Mutating a minibinder against the UPF0102 protein DRR11_12605

The site on DRR11_12605, a UPF0102 protein from Gammaproteobacteria, posed a problem of mixed chemistry. Nonpolar side chains lay among arginines, glutamines and serines, spread over helices, strands and loops. Covering nonpolar surface is generally favorable, but polar groups stripped of their water need new partners to repay the cost. The binder was a 67-residue miniprotein with three helices and a long, aspartate-rich loop.

Target sequence: MAGNATRQLARRRGHKAELEALKYLKANGLTPVARNFRCRFGEVDHIMCDGNCLVFVEVRYRASSRFVSAAASVDRHKQRKLVQTAASFLSQHAEYRNHNVRFDVLAFDKAPDRQCELQWIKDAFRP

Starting binder: QSFREFLQAAAEYVEFLRRNGGANAAALDADDDDDDDDDDDDDDDADFDVLLRRMSAFIDDWFARNQ

The predicted pose of the binder on its target:
Amino acid sequence: MAGNATRQLARRRGHKAELEALKYLKANGLTPVARNFRCRFGEVDHIMCDGNCLVFVEVRYRASSRFVSAAASVDRHKQRKLVQTAASFLSQHAEYRNHNVRFDVLAFDKAPDRQCELQWIKDAFRP
Amino acid sequence: QSFREFLQAAAEYVEFLRRNGGANAAALDADDDDDDDDDDDDDDDADFDVLLRRMSAFIDDWFARNQ
């Protein structure tokens, strides 16, 4: 059962979740700034503006609620990569230097019945 | 506010490395003309590793202070 088709489906669900996250964030009043920003330090799925706050959003799939509770506290490796990526973005975009900065996680539940449970964890980690 | 100030300092540190790093500065800039020689899979990894370690040390020091 674990073959290319299963891996392709997981990849398509990840891409779909990123698009759904964008729609959800826009519906909640956030303005898109960048999508799939990448640098040598890492990557971030979405960069949005919420008023004077620049929001770096990581989109995650989850298989169970127990995994979500562990992932709600983004691990230290991912925190470091996200901070490094944000620093790189800000070094290239001085227009956002006066914004507050925050890191959010949007977690999508991969329920078997296709009912998508979305959890928006604002300010998912604080240094 | 303190997190914003931290990220401003981190961004200034990246900019400082970019200005004063020479080859290391080119390794940080991957989003525009990223087809450049600075992202050649063999050579620039050593320079990027130095920048990564310096940036990681800066960030790790900040996290340690906020425990």
């Amino acid at each position: 059962m674990a073959g290319n088709a299963t891996r392709q489906l997981a990849r398509r669900r990840g891409h779909k979740a990123e698009l759904e996250a964008l729609k959800y964030l826009k519906a909640n009043g956030l303005t898109p700034v960048a999508r799939n920003f990448r640098c040598r330090f890492g990557e971030v799925d979405h960069i949005m503006c919420d008023g004077n706050c620049l929001v770096f959003v990581e989109v995650r799939y989850r298989a169970s609620s127990r995994f979500v509770s562990a992932a709600a506290s983004v691990d230290r490796h991912k925190q470091r990569k996200l901070v490094q990526t944000a620093a790189s973005f800000l070094s290239q975009h001085a227009e956002y230097r006066n914004h507050n900065v925050r890191f959010d996680v949007l977690a999508f539940d991969k329920a078997p019945d296709r009912q998508c449970e979305l959890q928006w964890i604002k300010d998912a980690f604080r240094p | 506010q303190s997190f914003r100030e931290f990220l401003q300092a981190a961004a200034e540190y990246v900019e400082f490395l970019r200005r004063n790093g020479g080859a290391n500065a080119a390794a940080l800039d991957a989003d525009d003309d990223d087809d450049d020689d600075d992202d050649d899979d063999d050579d620039d990894d050593a320079d990027f590793d130095v920048l990564l370690r310096r940036m990681s040390a800066f960030i790790d020091d900040w996290f340690a202070r906020n425990q």

All structures were computed, as was every judgment that a mutation strengthened, weakened or maintained binding; nothing was measured. Each round mutated the template, meaning the best binder up to that point, and was compared with it.

Round 1. E15Q, in helix 1, ranked about the same as the starting design, which remained the template. The mutation replaced a carboxylate with a neutral amide of similar size. Neither version could be placed reliably on the target, so there were no contacts to compare.

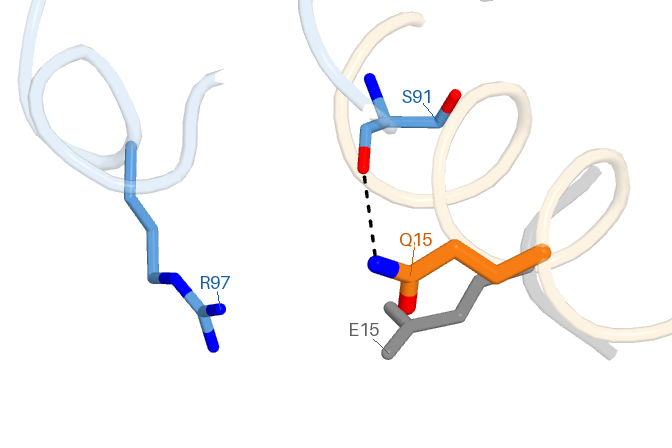
E15Q is shown with target S91 and R97, with the old side chain in gray, the new one in orange and the target residues in blue. Here and below, any dashes link polar atoms that lie close in one sampled model; the discussion ignores those that don't recur across predictions.

Round 2. R4Q, also in helix 1, left the predicted likelihood of binding essentially unchanged and was not kept. This time a positive charge was removed while the side chain stayed polar. The binder's position was still uncertain, so the result said little about what R4 might do in a defined complex.

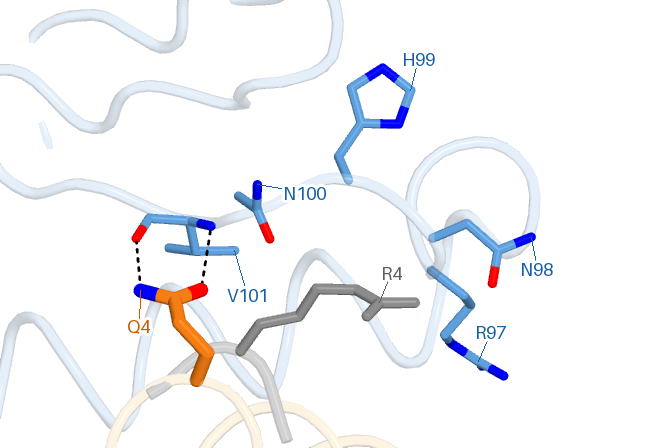
R4Q is shown with target R97, N98, H99, N100 and V101.

Round 3. A30W, in the loop after helix 2, made no appreciable difference to the ranking and was set aside. Tryptophan offered much more nonpolar surface than alanine, but no dependable binding geometry emerged with it.

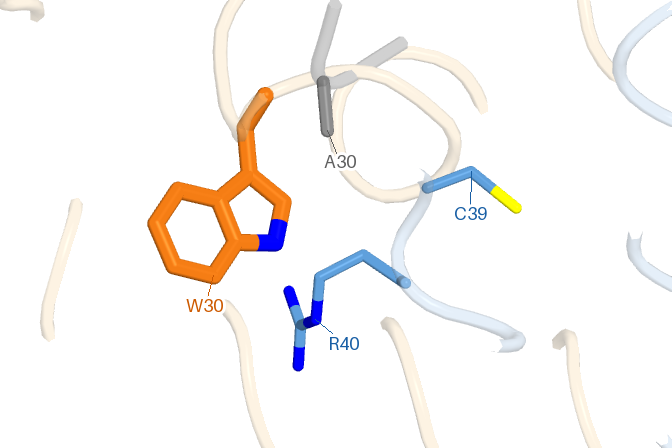
A30W is shown with target C39 and R40.

Round 4. W62A, in helix 3, ranked worse, and the template kept its tryptophan. Cutting an indole down to a methyl group may have removed packing within the binder or against the target. With both complexes poorly defined, these possibilities could not be separated.

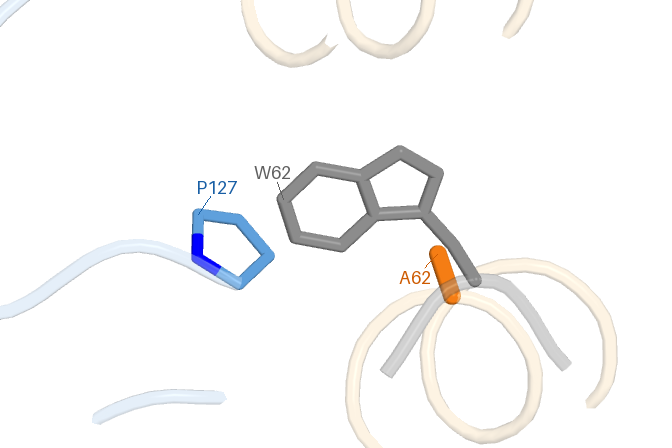
W62A is shown with target P127.

Round 5. D47R, early in helix 3, made the design far more likely to bind, by the model, and gave a new template. The binder now took up a defined position on the target, yet R47 itself made no persistent contact with it, so a direct interaction did not explain the gain. One possibility was an effect within the binder: position 47 closely followed the long run of aspartates, and reversing its charge may have eased repulsion and steadied the helix.

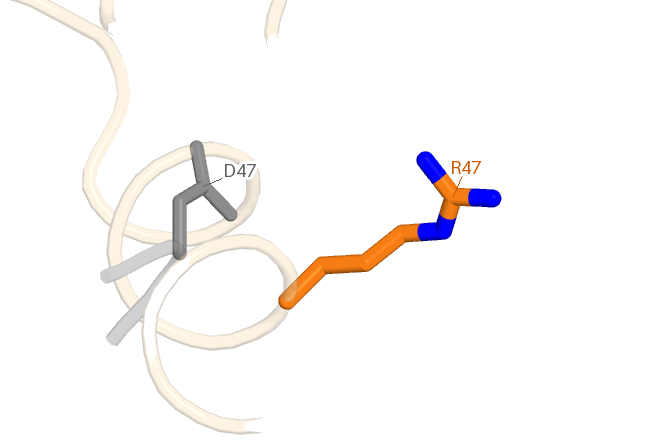
D47R is shown with the old binder laid onto the new pose, with no target residue near enough to be drawn.

Round 6. A30R ranked level with the new template and was not adopted. Both alanine and arginine at this loop position only grazed target C39 and R40. The longer, charged side chain found no additional partner, consistent with the neutral result.

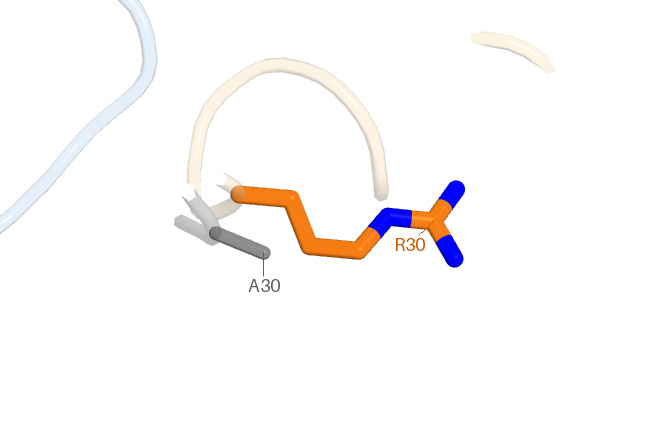
A30R is shown in close-up, with no target residue within drawing range.

Round 7. A11V+A30R+D31P+D42S was predicted to stabilize the complex, and all four mutations entered the template. In helix 1, A11 had rested against target A87, L90 and R97; the larger V11 kept these neighbors and also reached S91. In the loop, R30 now formed a main-chain hydrogen bond with the backbone of target R40. P31 lay against target R38, as D31 had, and position 42 had no lasting target contact in either form. Elsewhere, binder E15 gained packing against target S91, while binder L52 lost contact with target R40. Valine may have filled its space better, and proline may have stiffened the loop in a shape suited to backbone pairing. No single mutation could be credited, although A30R alone had already proved insufficient.

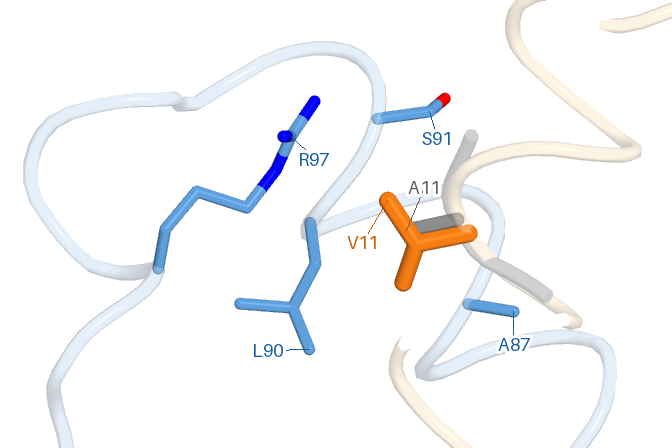
A11V is shown with target A87, L90, S91 and R97.

Round 8. E15D had no clear effect on the predicted stability of the complex, and glutamate stayed. E15 had packed against target S91 and formed a salt bridge with target R97. The shorter D15 preserved the salt bridge and hydrogen-bonded to S91 instead. Binder D32 also came against target R40, while binder D60 lost its packing against target R80. Either acid appeared able to serve this polar part of the site.

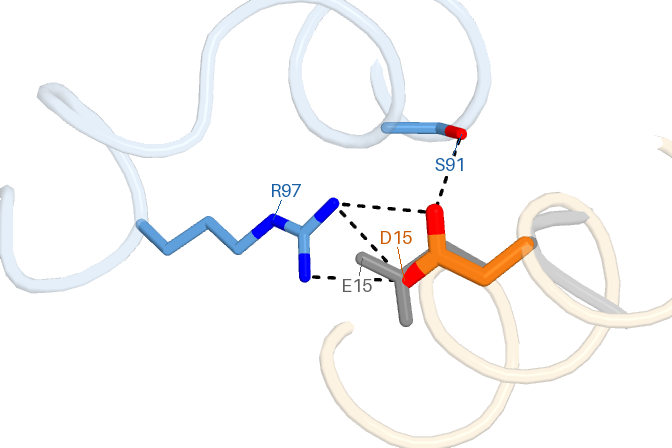
E15D is shown with target S91 and R97.

Round 9. D32A ranked about the same as the template and was not carried forward. The loop aspartate had made only glancing contact with target C39 and R40, and alanine merely brushed R40. Binder L52 regained its packing against that arginine. Despite the positive charge nearby, the carboxylate at position 32 seemed dispensable.

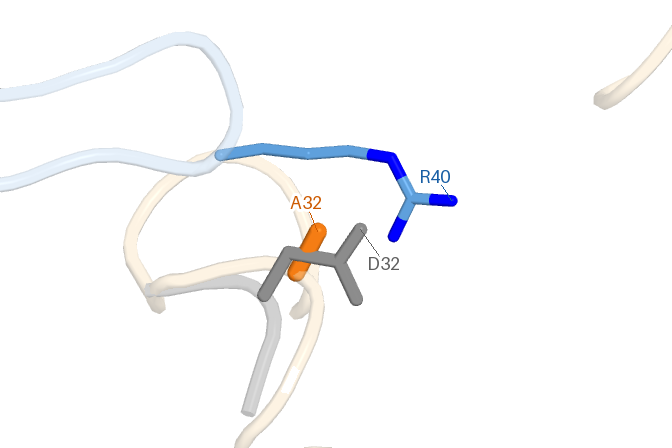
D32A is shown with target R40.

Round 10. R30G left the design less likely to bind, by the model, and was discarded. The backbone hydrogen bond to target R40 gave way to marginal contact with target C39 and R40. Helix 1 was affected too: binder F3 lost target V83 and P127, and binder L7 lost target A87, although I59 in helix 3 gained target V83. Since alanine and arginine had ranked alike in round 6, the penalty more plausibly came from glycine's flexibility than from the missing charge. Glycine can make the same backbone bond, but it costs more entropy to hold in place.

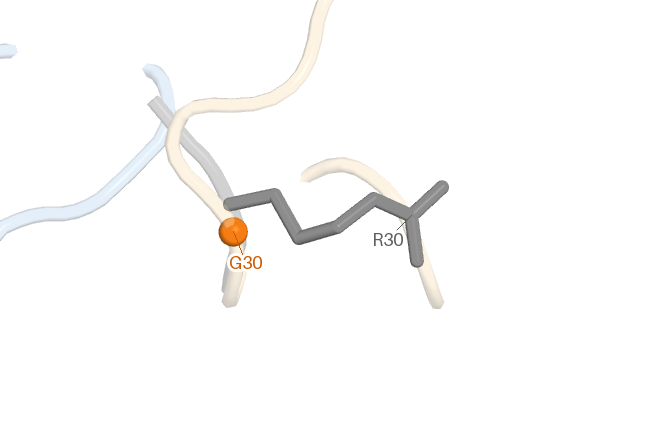
R30G is shown in close-up, with no target residue close enough to appear.

Round 11. F63H, in helix 3, was predicted to destabilize the complex greatly, so F63 was retained. Phenylalanine had nestled against target Q79, R80, V83 and P127 and made a backbone hydrogen bond to target R76. Histidine packed against R76, Q79 and P127, but lost that bond and the contacts with R80 and V83. Binder F3, L7 and D60 also lost their packing against target V83, A87 and R80, respectively. A new salt bridge from binder D32 to target R40 and contact between binder I59 and target V83 did not compensate. The smaller, more polar ring was probably a poor match for a surface built from valine, proline and the hydrocarbon portions of long polar side chains.

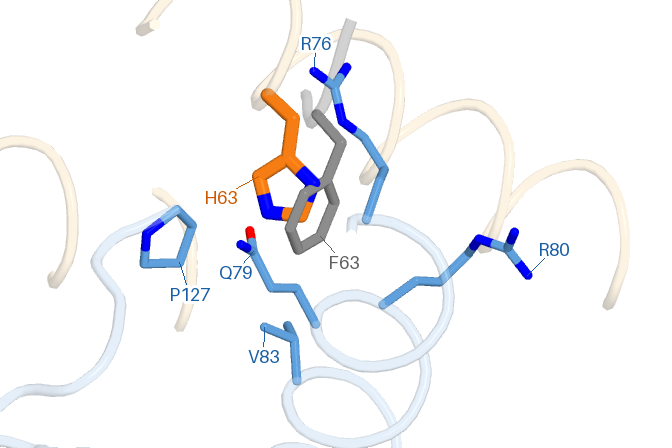
F63H is shown with target R76, Q79, R80, V83 and P127.

Round 12. L52H, also in helix 3, ranked worse and was dropped. Leucine had lain against target F41; histidine kept that contact and added a hydrogen bond to target Q84. Binder R4, V14 and F48 gained packing against target N98, F41 and R40, respectively, whereas binder F3, L7 and E15 lost theirs against target V83, A87 and S91. The new hydrogen bond may not have repaid the cost of partly burying a polar ring and rearranging the contacts of helix 1.

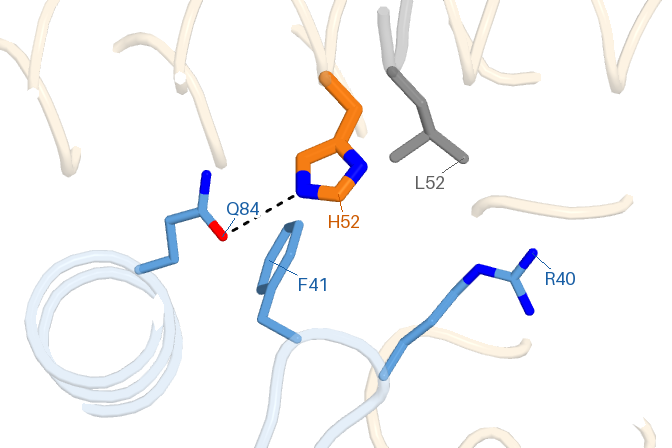
L52H is shown with target R40, F41 and Q84.

Round 13. F6M+R18S+N66M+Q67E was predicted to destabilize the complex, and none of the four mutations was kept. In helix 1, M6 packed against target V83, which F6 had only skimmed. R18 had hydrogen-bonded to target S91 and leaned on target Q92, and the short S18 did neither. At the binder's C-terminal end, position 66 remained in faint contact with target P127, while E67 turned a packing contact with target R76 into a salt bridge. Binder V14, F48 and I59 picked up target F41, R40 and V83, respectively. Against this, binder L28 lost its backbone bond to target R40, and binder F3 and P31 parted from target P127 and R38. Losing the R18 contacts and the backbone bond could have outweighed the gains, but the four mutations were not tested separately.

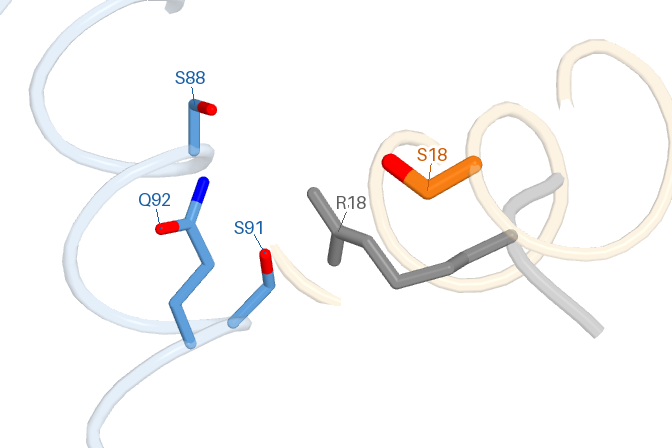
R18S is shown with target S88, S91 and Q92.

Round 14. D32E was about as likely to bind as the template, by the model, and was not retained. Even with an extra methylene, the acid stayed at the fringe of target C39 and R40. Together with D32A, this suggested that position 32 was tolerant of both a change in length and a loss of charge.

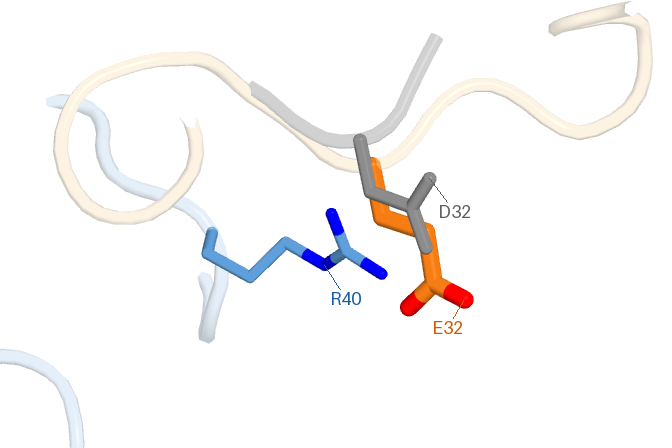
D32E is shown with target R40.

Round 15. L28F, in helix 2, ranked far worse, and the template kept its leucine. Both residues packed against target F41 and made a backbone-to-backbone hydrogen bond with target R40. Elsewhere, binder R18 lost its hydrogen bond to target S91, and binder L52 gained contact with target R40. These modest changes did not account for so large a drop. The broad, rigid ring may have fitted poorly in a space that suited a branched aliphatic side chain.

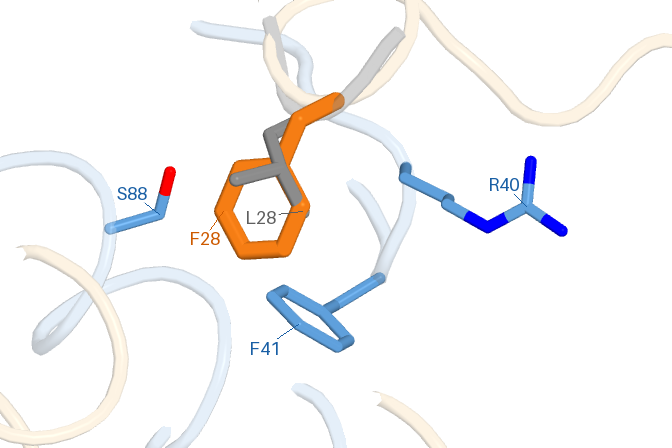
L28F is shown with target R40, F41 and S88.

Round 16. S56L, in helix 3, made binding more likely, by the model, and was taken into the template. Serine had scarcely reached target Q84, whereas leucine packed against both Q84 and target F41. Binder L52 gained contact with target R40, and binder D60 lost its packing against target R80. Leucine probably filled an underused space and extended the nonpolar cover that binder L28 and L52 already gave to target F41.

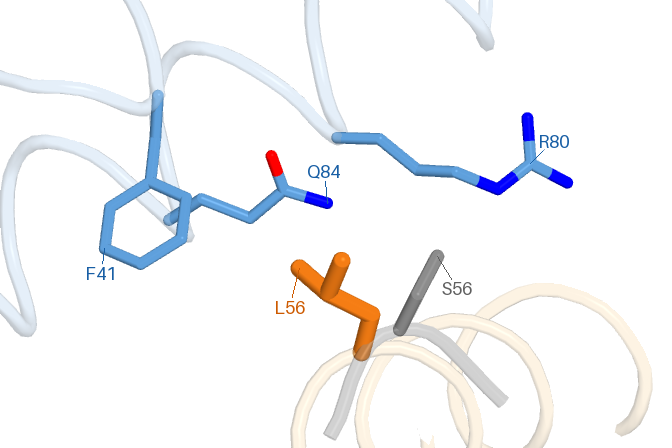
S56L is shown with target F41, R80 and Q84.

Round 17. W62Y ranked on a par with the template, which stayed as it was. Tyrosine reproduced both roles of tryptophan, lying against target P127 and hydrogen-bonding to its backbone. An aromatic ring bearing a hydrogen-bond donor seemed sufficient here. That reading also fitted the poorer ranking of W62A, although alanine had been tried before the complex was well defined.

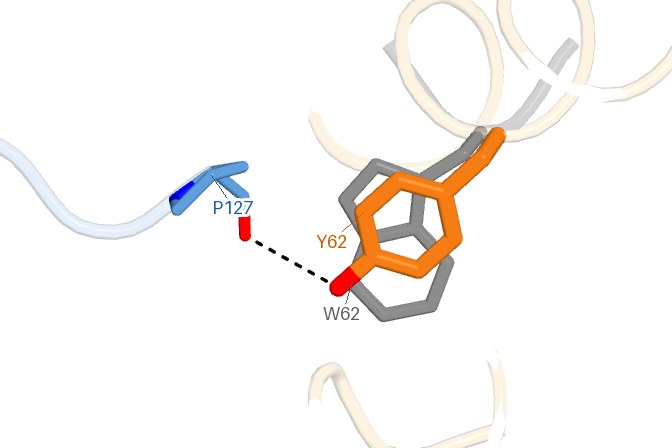
W62Y is shown with target P127.

The best design overall was the template from round 16, carrying A11V+A30R+D31P+D42S+D47R+S56L. It ranked far better than the starting binder, and its interface was predicted with confidence.

Final binder: QSFREFLQAAVEYVEFLRRNGGANAAALDRPDDDDDDDDDDSDDDARFDVLLRRMLAFIDDWFARNQ

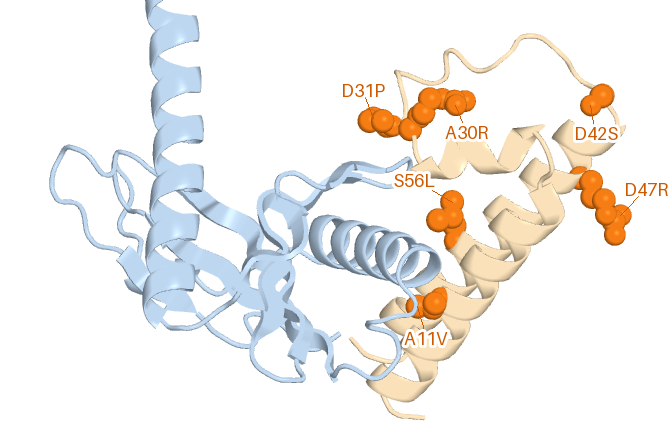
The whole final complex is shown with the target in pale blue, the binder in pale orange and the side chains that differ from the start as orange spheres.

Taken together, the predictions favored nonpolar side chains against two parts of this target. The first was the helical face bearing V83, A87 and L90, along with nearby V101, F103 and P127. Binder F3, F6, L7, V11 and V14 covered it from helix 1, although their roles were read mainly from contacts. From helix 3, the predictions preferred phenylalanine at position 63 and accepted either tryptophan or tyrosine at 62. The second was target F41, surrounded by binder L28, L52, M55 and L56. Leucine outranked the alternative tried at each of positions 28, 52 and 56, which pointed to medium-sized aliphatic side chains around this ring.

Around these patches, the favored design matched the target's polar groups. Binder L28 and R30 paired with the backbone of target R40, an acid of either length at position 15 met target R97, and binder R18 reached target S91 and Q92. Binder D60 formed a salt bridge with target R80 in the final model, though its value was untested. Position 32 was permissive, while arginine was strongly favored over aspartate at 47 despite having no steady partner on the target. The predictions argued against glycine at 30, phenylalanine at 28, histidine at 52 or 63 and alanine at 62, and less certainly against shortening R18. An added hydrogen bond or salt bridge was not enough to improve the ranking in the variants that also gave up established nonpolar packing.